Designing a nanobody against a Mesorhizobium AsnC/Lrp protein

The surface this nanobody covers combines a beta strand, whose backbone is open to hydrogen bonding, with a neighboring helix bearing aromatic, polar and charged side chains. It belongs to a Mesorhizobium transcription regulator with an AsnC/Lrp ligand binding domain.

Target sequence: MIQAGKTGLDDFMSISDERPIGCPQTVIVEVTAKSGKLDLLDGMKRRFLNCPQVQQCYHVTGEADFILLINTRDMGEYTSLTRQLFFKEGNVKSFRTCVIMEEVKSVGPIPL

Starting nanobody: QVQLVESGGGLVQPGGSLRLSCAASGFISFTTMYGWFRQDPGKEREFVAALSLLYGETAYADSVKGRFTISRDNAKNTLYLQMNNPKPEDTAVYYCARTDRYTLDYGAEEFEYWGQGTQVTVSS

Backbone model:
């Protein structure tokens, strides 16, 4: 059980108490690595590649090192997954979660 | 917009108690963390306590473990620091802080937003 009390995230999730079991949730996660060493980054890529809930993974320039698109059934699954993906030998310094409120545009054709 | 406003500071006797409050505003992220820091004149800000929204976990500096408690009232969007059994060494300006990135490094540089601070003085 990763829920330690009645702070923040619990109240946010309880707003949706009437949701059906298995409501999909898609989030964008910005991940910052502790080290840029290639073997450690390759380990992170393998971990993300092998995770079915990680639907997209980009190694990017800028402050974050990876951008992930993660799909889980609910926030409880997401919370547990972040511990599996980002802790221990994960080479993760920090991560930031953005919940997708609306998909304004999906993949379209490449403009000519 | 993120705003943080501390209150509740003042004079307290050793062994007494004091509760600091931090009124917070602005959208939160799942990975938002709140913290309390403190600062003596001419020194860097020192970590006191942190609270993670994602995991509901708290962390404390060794110097305050068992005496101070961080908590949050979600309905009021207010962060608290309950200071029990304060010592003269706890005299400082106390700051409320926030970051929207989950991190295990509680250095002041990891926190993005800061209040203006509130003075706590522990007298003999």
């Amino acid at each position: 059980m990763i829920q330690a009390g009645k702070t923040g995230l619990d109240d946010f999730m309880s707003i949706s108490d009437e949701r059906p079991i298995g409501c999909p949730q898609t989030v964008i996660v910005e991940v910052t690595a502790k080290s840029g060493k290639l073997d450690l980054l390759d380990g992170m890529k393998r971990r993300f590649l092998n995770c079915p809930q990680v639907q997209q993974c980009y190694h990017v320039t800028g402050e974050a090192d990876f951008i992930l698109l993660i799909n889980t059934r609910d926030m409880g699954e997401y919370t547990s997954l972040t511990r599996q993906l980002f802790f221990k030998e994960g080479n993760v310094k920090s991560f930031r979660t953005c919940v997708i409120m609306e998909e304004v545009k999906s993949v379209g054709p490449i403009p000519l | 917009q993120v705003q943080l406003v501390e209150s509740g500071g003042g004079l307290v006797q050793p062994g007494g108690s004091l509760r600091l409050s931090c009124a917070a505003s602005g959208f939160i992220s799942f990975t938002t963390m709140y913290g309390w820091f403190r600062q003596d004149p001419g020194k860097e800000r020192e970590f006191v306590a942190a609270l993670s929204l994602l995991y509901g976990e708290t962390a404390y500096a060794d110097s305050v473990k068992g005496r101070f408690t961080i908590s949050r009232d979600n309905a009021k969007n207010t962060l608290y620091l309950q200071m029990n059994n304060p010592k003269p060494e706890d005299t400082a300006v106390y700051y409320c802080a926030r970051t929207d990135r989950y991190t295990l490094d509680y250095g002041a540089e990891e926190f993005e937003y800061w209040g203006q601070g509130t003075q706590v003085t522990v007298s003999s």

All structures and effects on binding here are a model's plausible guesses, not measurements. Each trial changes the template, meaning the best nanobody so far, and every change is written with the binder's residue numbers.

Trial 1. What does p.Leu53Tyr/p.Tyr55Asn do in CDR2? Binder Leu53 grazes target Gly8, while Tyr55 lies against target Thr79, Arg83 and Phe87 and hydrogen bonds to Thr82. Prediction: The modelled interface deteriorates sharply. The binder shifts, Tyr53 finds no stable partner, and Asn55 only brushes Arg83. Asparagine is probably too small to cover this part of the helix.

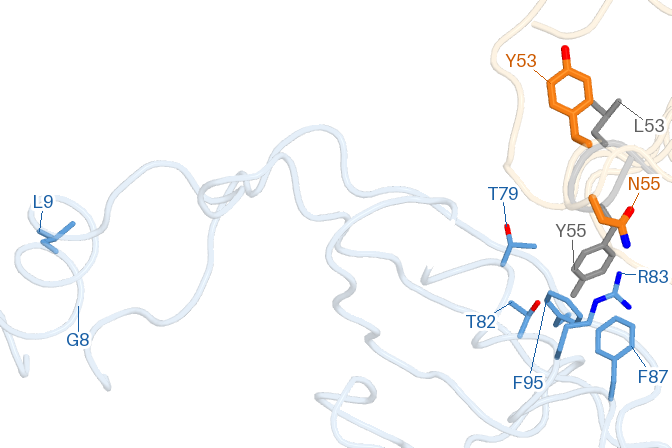
The p.Leu53Tyr/p.Tyr55Asn changes, with old side chains in gray, new ones in orange, and target residues including Gly8, Thr82 and Arg83 in blue. Dashes in these pictures mark polar contacts in a single prediction; a bond that most other predictions lack is treated as absent in the text.

Trial 2. How does p.Tyr55Ser/p.Gly56Met fare? It replaces the same helix-bound tyrosine and its CDR2 neighbor, which has no lasting target contact. Prediction: Predicted affinity decreases greatly. Ser55 hardly reaches target Arg83 and Met56 adds no stable contact, so the loss of the tyrosine's packing and hydrogen bond is again the likely cause.

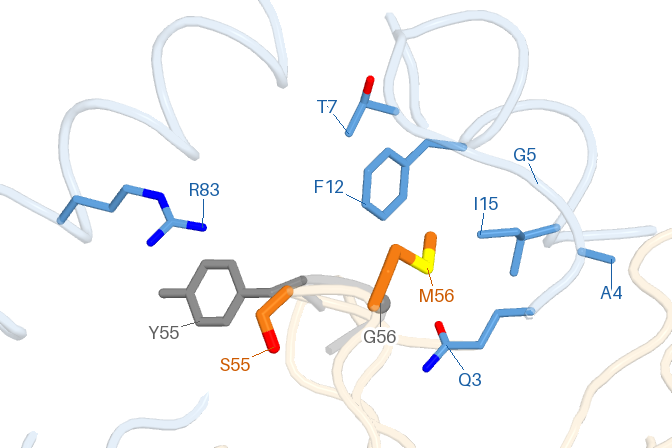
The p.Tyr55Ser/p.Gly56Met changes, with target residues including Thr7, Phe12 and Arg83.

Trial 3. What follows from p.Thr31Ser/p.Glu112Gln? Thr31 in CDR1 meets target Phe95, Arg96 and Thr97, hydrogen bonding to the Thr97 backbone. Glu112 in CDR3 forms a salt bridge with Arg96. Prediction: Predicted affinity is about level, and the template stays. Ser31 keeps the backbone bond and adds one to the Thr97 side chain, while Gln112 disengages. Binder Leu104 gains a backbone bond to target Lys93 in the shifted pose, so gains may offset losses.

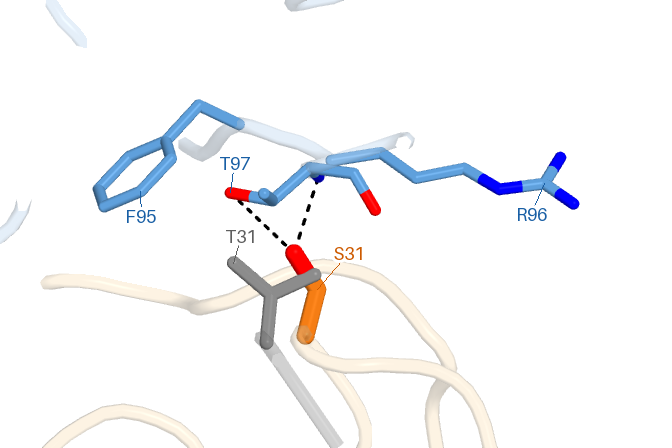
The p.Thr31Ser change beside target Phe95, Arg96 and Thr97.

Trial 4. What happens with p.Tyr102Asp/p.Glu112Trp in CDR3? Tyr102 rests on target Phe87 and Phe95 and pairs with the Phe95 backbone, while binder Glu112 bridges to target Arg96. Prediction: The pair is computed to be unfavorable. Asp102 keeps the backbone bond but loses Phe87, and Trp112 simply leans on Arg96. A charge beside aromatic rings and the missing salt bridge could both contribute.

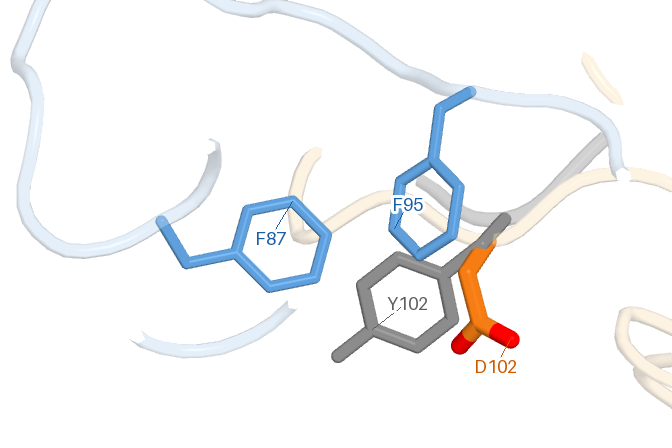
The p.Tyr102Asp change with target Phe87 and Phe95.

Trial 5. How does the strand receive p.Thr31Val/p.Tyr102Trp? Binder Thr31 and Tyr102 hydrogen bond to the target backbone at Thr97 and Phe95, respectively. Prediction: The modelled interface deteriorates. Trp102 reproduces the tyrosine's contacts, but Val31 touches only Thr97, and neither it nor binder Ser29 now bonds to that backbone. Since serine was tolerated at position 31, the missing hydroxyl is a plausible cause.

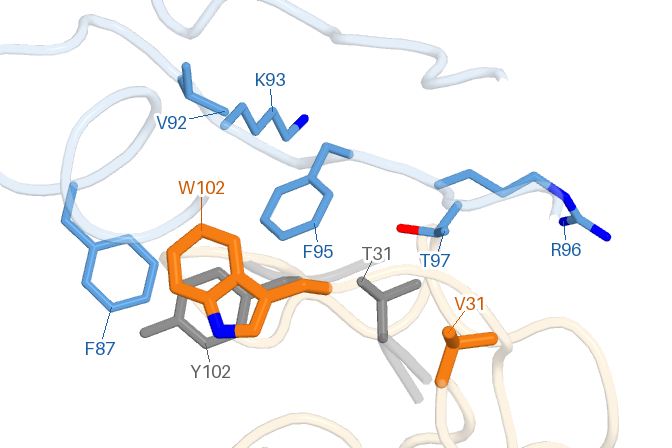
The p.Thr31Val/p.Tyr102Trp changes near target Phe87, Phe95 and Thr97.

Trial 6. What comes of p.Arg101Leu/p.Tyr102Lys? Arg101 in CDR3 forms a salt bridge with target Glu63 and lies against Ser94 and the similarly charged Arg96. Binder Tyr102 covers target Phe87 and Phe95. Prediction: Predicted affinity decreases. Leu101 retains only Arg96, while Lys102 keeps the tyrosine's partners. The lost salt bridge may matter, and lysine may suit the phenylalanines less well than a ring does.

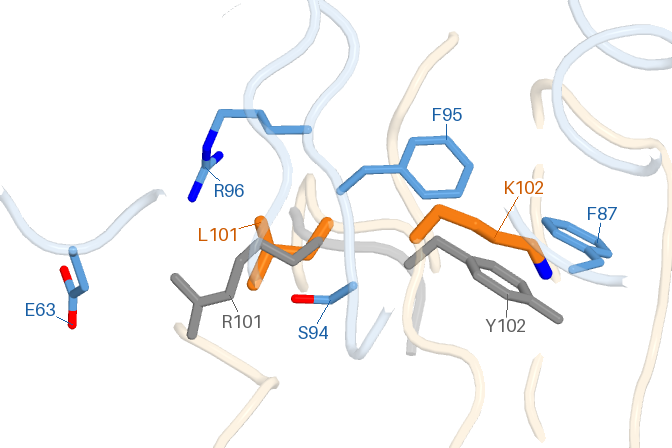
The p.Arg101Leu/p.Tyr102Lys changes with target Glu63, Phe87, Phe95 and Arg96.

Trial 7. Does p.Ser29Arg/p.Ser52Ala make a difference? Ser29 in CDR1 hydrogen bonds to the backbone of target Thr97, whereas Ser52 in CDR2 has no regular partner. Prediction: The changes are computed to be unfavorable. Arg29 merely skims target Phe12, and Ala52 stays unengaged. The binder shifts and gains CDR3 contacts around target Lys93, but these apparently fail to compensate for the lost bond or the added bulk.

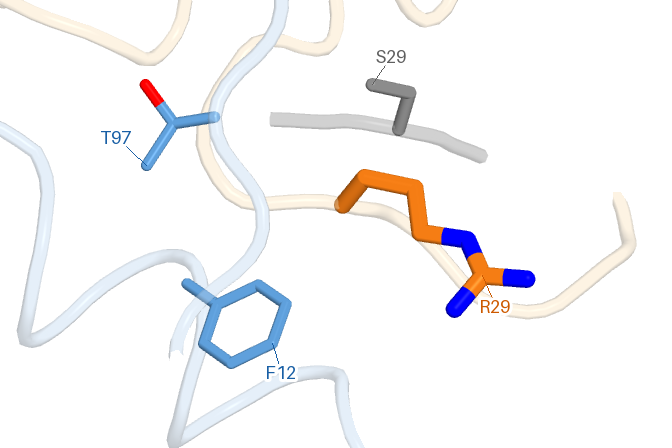
The p.Ser29Arg change with target Phe12 and Thr97.

Trial 8. What is the effect of p.Leu51Phe/p.Tyr55Phe? Leu51 in CDR2 makes no consistent target contact, while Tyr55 sits on the helix and bonds to target Thr82. Prediction: The modelled interface deteriorates. Phe55 still meets target Thr79, Arg83 and Phe87 but cannot form that bond. This suggests a role for the hydroxyl, although Phe51, still without a partner, could disturb the nanobody itself.

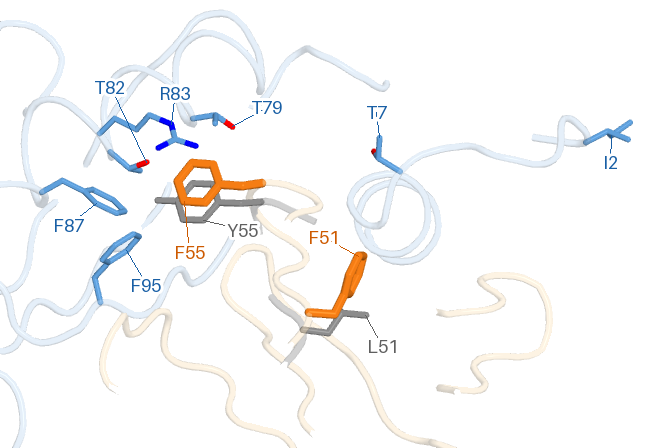
The p.Leu51Phe/p.Tyr55Phe changes, with target residues including Thr79, Thr82, Arg83 and Phe87.

Trial 9. Where does p.Phe30Ile/p.Ser52Asp lead? Phe30 in CDR1 contacts target Phe12, Met75, Thr97 and Val99, and binder Ser52 is unengaged. Prediction: Predicted affinity increases, and both changes enter the template. Ile30 meets target Phe12, Tyr78 and Thr97, while Asp52 has no stable contact. The binder resettles, with its Leu104 forming a backbone bond to target Lys93. A smaller hydrophobic residue may allow better seating along the strand, but neither change is tested alone.

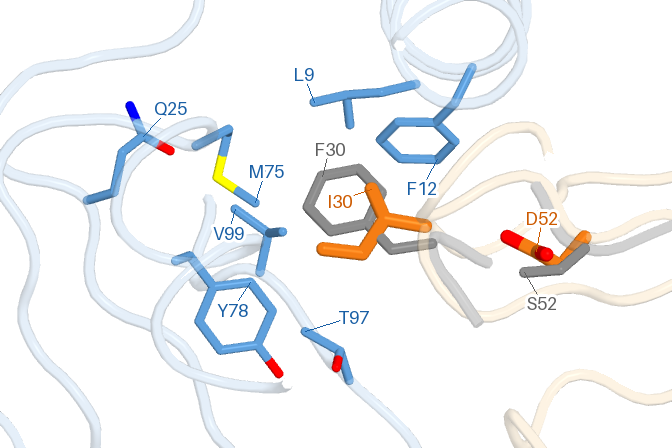
The p.Phe30Ile/p.Ser52Asp changes with target Phe12, Met75, Tyr78, Thr97 and Val99.

Trial 10. How does this template respond to p.Leu54Asp/p.Leu104Ile? Leu54 in CDR2 touches target Thr79 and Phe95. Leu104 in CDR3 touches target Phe87 and Phe95 and bonds to the Lys93 backbone. Prediction: The pair is computed to be unfavorable. Asp54 only grazes Thr79, while Ile104 keeps Phe87 and the bond but trades Phe95 for target Val92 and Lys93. Taking both leucines off Phe95 probably costs hydrophobic packing.

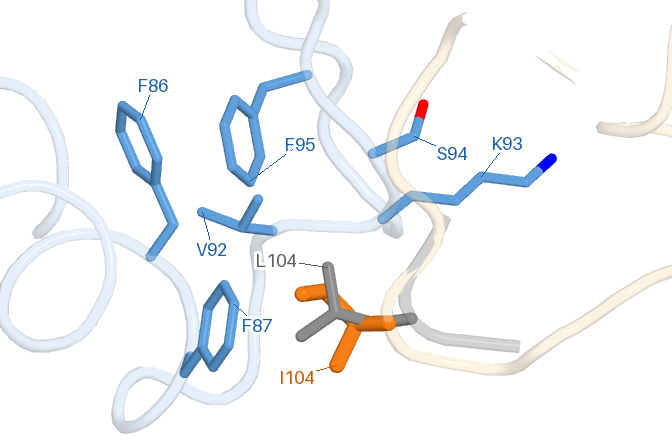
The p.Leu104Ile change among target Phe87, Val92, Lys93 and Phe95.

Trial 11. What do the aromatic rings of p.Leu53Phe/p.Arg101Phe do? In this template, binder Leu53 rests on target Gly8, and binder Arg101 on target Ser94 and Arg96. Prediction: Predicted affinity is essentially unchanged, so the template stands. Phe53 contacts target Asp11, Phe12 and Ile15 and makes a backbone bond with Leu9, while Phe101 adds target Phe95. Losses elsewhere, including binder Glu112's salt bridge, may cancel these gains.

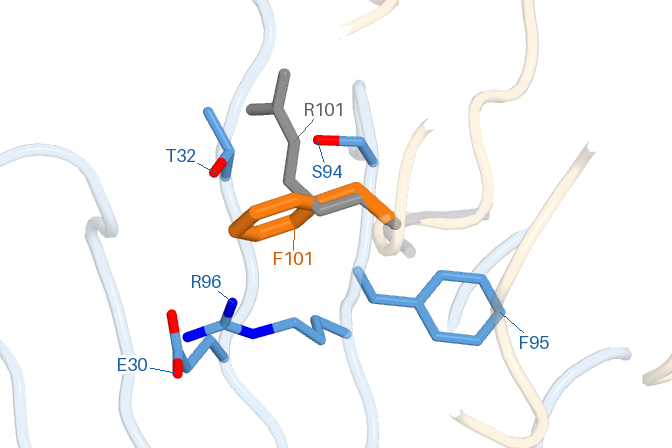
The p.Arg101Phe change beside target Ser94, Phe95 and Arg96.

Trial 12. What results from p.Ile28Thr/p.Thr103Tyr? Ile28 in CDR1 lies against target Phe12, and Thr103 in CDR3 just reaches target Lys93 and Ser94. Prediction: The modelled interface improves, making this the template. Tyr103 settles against Lys93 and Ser94, while binder Thr28 and Ile30 leave Phe12 as the pose shifts. Fuller coverage of the strand is a likely explanation, though the two changes cannot be separated.

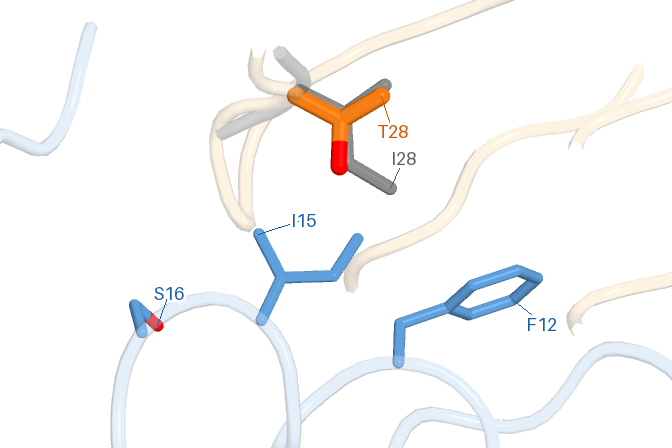
The p.Ile28Thr change with target Phe12, Ile15 and Ser16.

Trial 13. How does CDR3 take p.Thr99Val/p.Leu104Phe? Thr99 has no persistent target contact, while Leu104 meets target Phe87 and Phe95 and the Lys93 backbone. Prediction: The changes are computed to be roughly neutral and are not kept. Val99 remains unengaged. Phe104 loses the backbone bond but lies against target Phe86, Phe87 and Val92, perhaps an even exchange.

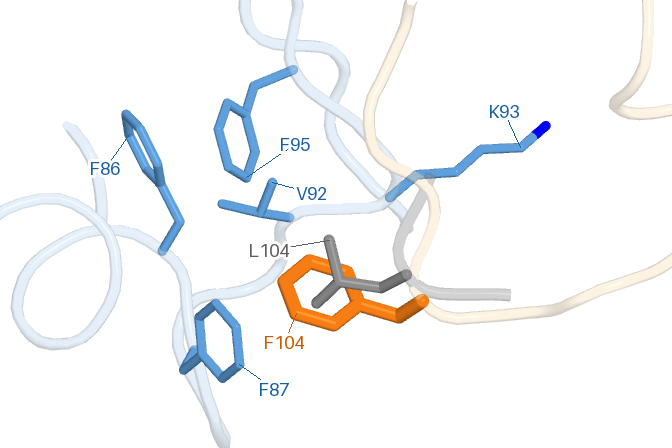
The p.Leu104Phe change near target Phe86, Phe87 and Val92.

Trial 14. What about p.Tyr55Arg/p.Arg101Gln? Binder Tyr55 holds its usual place on the helix. Binder Arg101 now forms a salt bridge with target Glu30, hydrogen bonds to Thr32 and Ser94, and touches Phe95 and Arg96. Prediction: Predicted affinity decreases steeply. Arg55 keeps the bond to target Thr82 but brings positive charge close to Arg83, and Gln101 retains only Ser94 and Arg96. Repulsion and lost polar contacts probably combine.

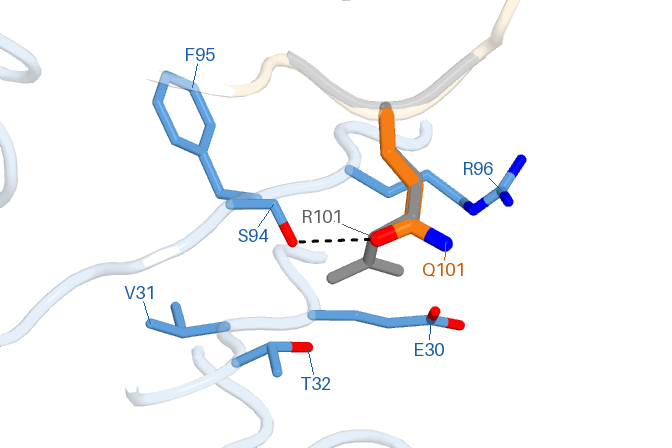
The p.Arg101Gln change with target Glu30, Thr32, Ser94 and Arg96.

Trial 15. What does p.Thr58Asn/p.Asp100Pro bring? Thr58 in CDR2 lacks a stable target partner, and Asp100 in CDR3 brushes target Arg96. Prediction: The pair is computed to be strongly unfavorable. Asn58 skims target Met1 and Ile2, and Pro100 rests on Arg96, but binder Ser29 and Ile30 lose their hold on target Thr97. The local contacts do not explain so large an effect; proline may reshape the loop and displace the binder.

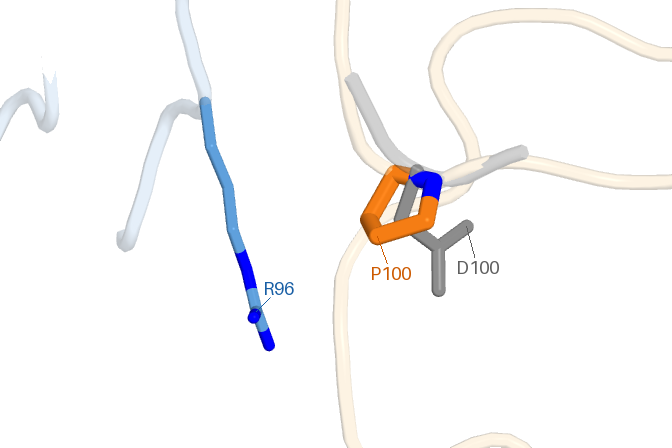
The p.Asp100Pro change beside target Arg96.

Trial 16. How does p.Leu53Val/p.Tyr55Phe play out? Binder Leu53 now has no lasting contact, while Tyr55 still covers the helix and bonds to target Thr82. Prediction: The modelled interface deteriorates severely. Val53 is unengaged, and Phe55 keeps the packing without the bond. The pose shifts, breaking binder Ser29's bond to target Thr97. As in trial 8, the missing hydroxyl is a likely contributor.

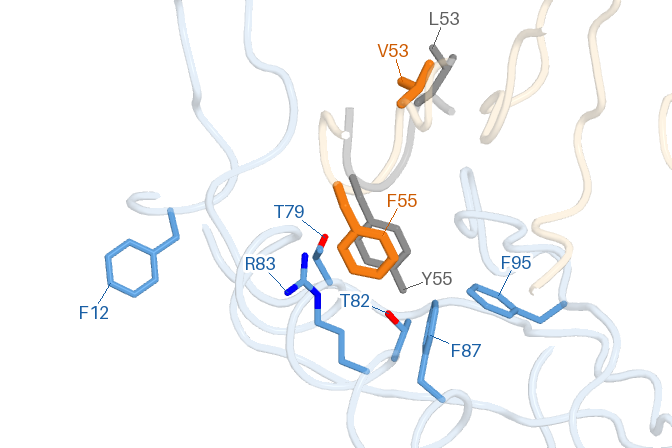
The p.Leu53Val/p.Tyr55Phe changes with target Thr79, Thr82, Arg83 and Phe87.

The best design is the template from trial 12. It carries p.Ile28Thr/p.Phe30Ile/p.Ser52Asp/p.Thr103Tyr, and its confidently modelled interface improves on the start.

Final nanobody: QVQLVESGGGLVQPGGSLRLSCAASGFTSITTMYGWFRQDPGKEREFVAALDLLYGETAYADSVKGRFTISRDNAKNTLYLQMNNPKPEDTAVYYCARTDRYYLDYGAEEFEYWGQGTQVTVSS

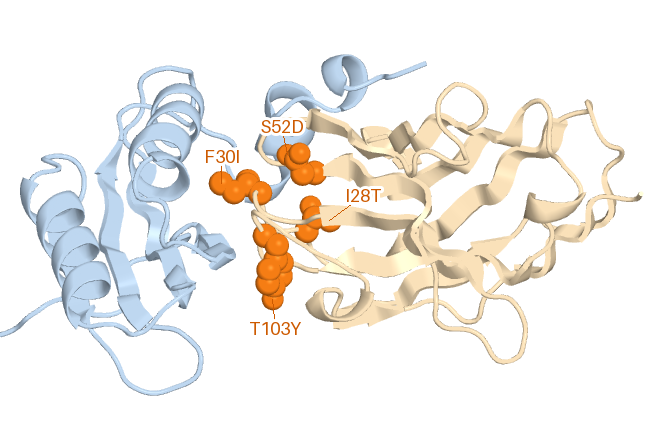
The final complex, with the target in pale blue, the binder in pale orange, and side chains that differ from the start as orange spheres.

Along the target strand, the predictions favor small hydroxyl-bearing residues at binder positions 29 and 31 to bond with the Thr97 backbone, plus backbone pairing from binder Tyr102 and Leu104. Target Phe87 and Phe95 appear to want hydrophobic cover: leucine at binder position 54, tyrosine at 102, and leucine or phenylalanine at 104. On the helix, binder Tyr55 supplies both a ring and a hydroxyl, and every pair that replaces it is computed to be unfavorable. Binder Arg101 reaches target Glu30, although phenylalanine is tolerated there in one pairing. Isoleucine at 30 and tyrosine at 103 are favored together with their companion changes.

Because all changes come in pairs, these preferences remain inferences. The predictions argue against charged side chains at binder positions 54, 55 and 102, against proline at 100, and against removing the hydroxyls at 29, 31 and 55.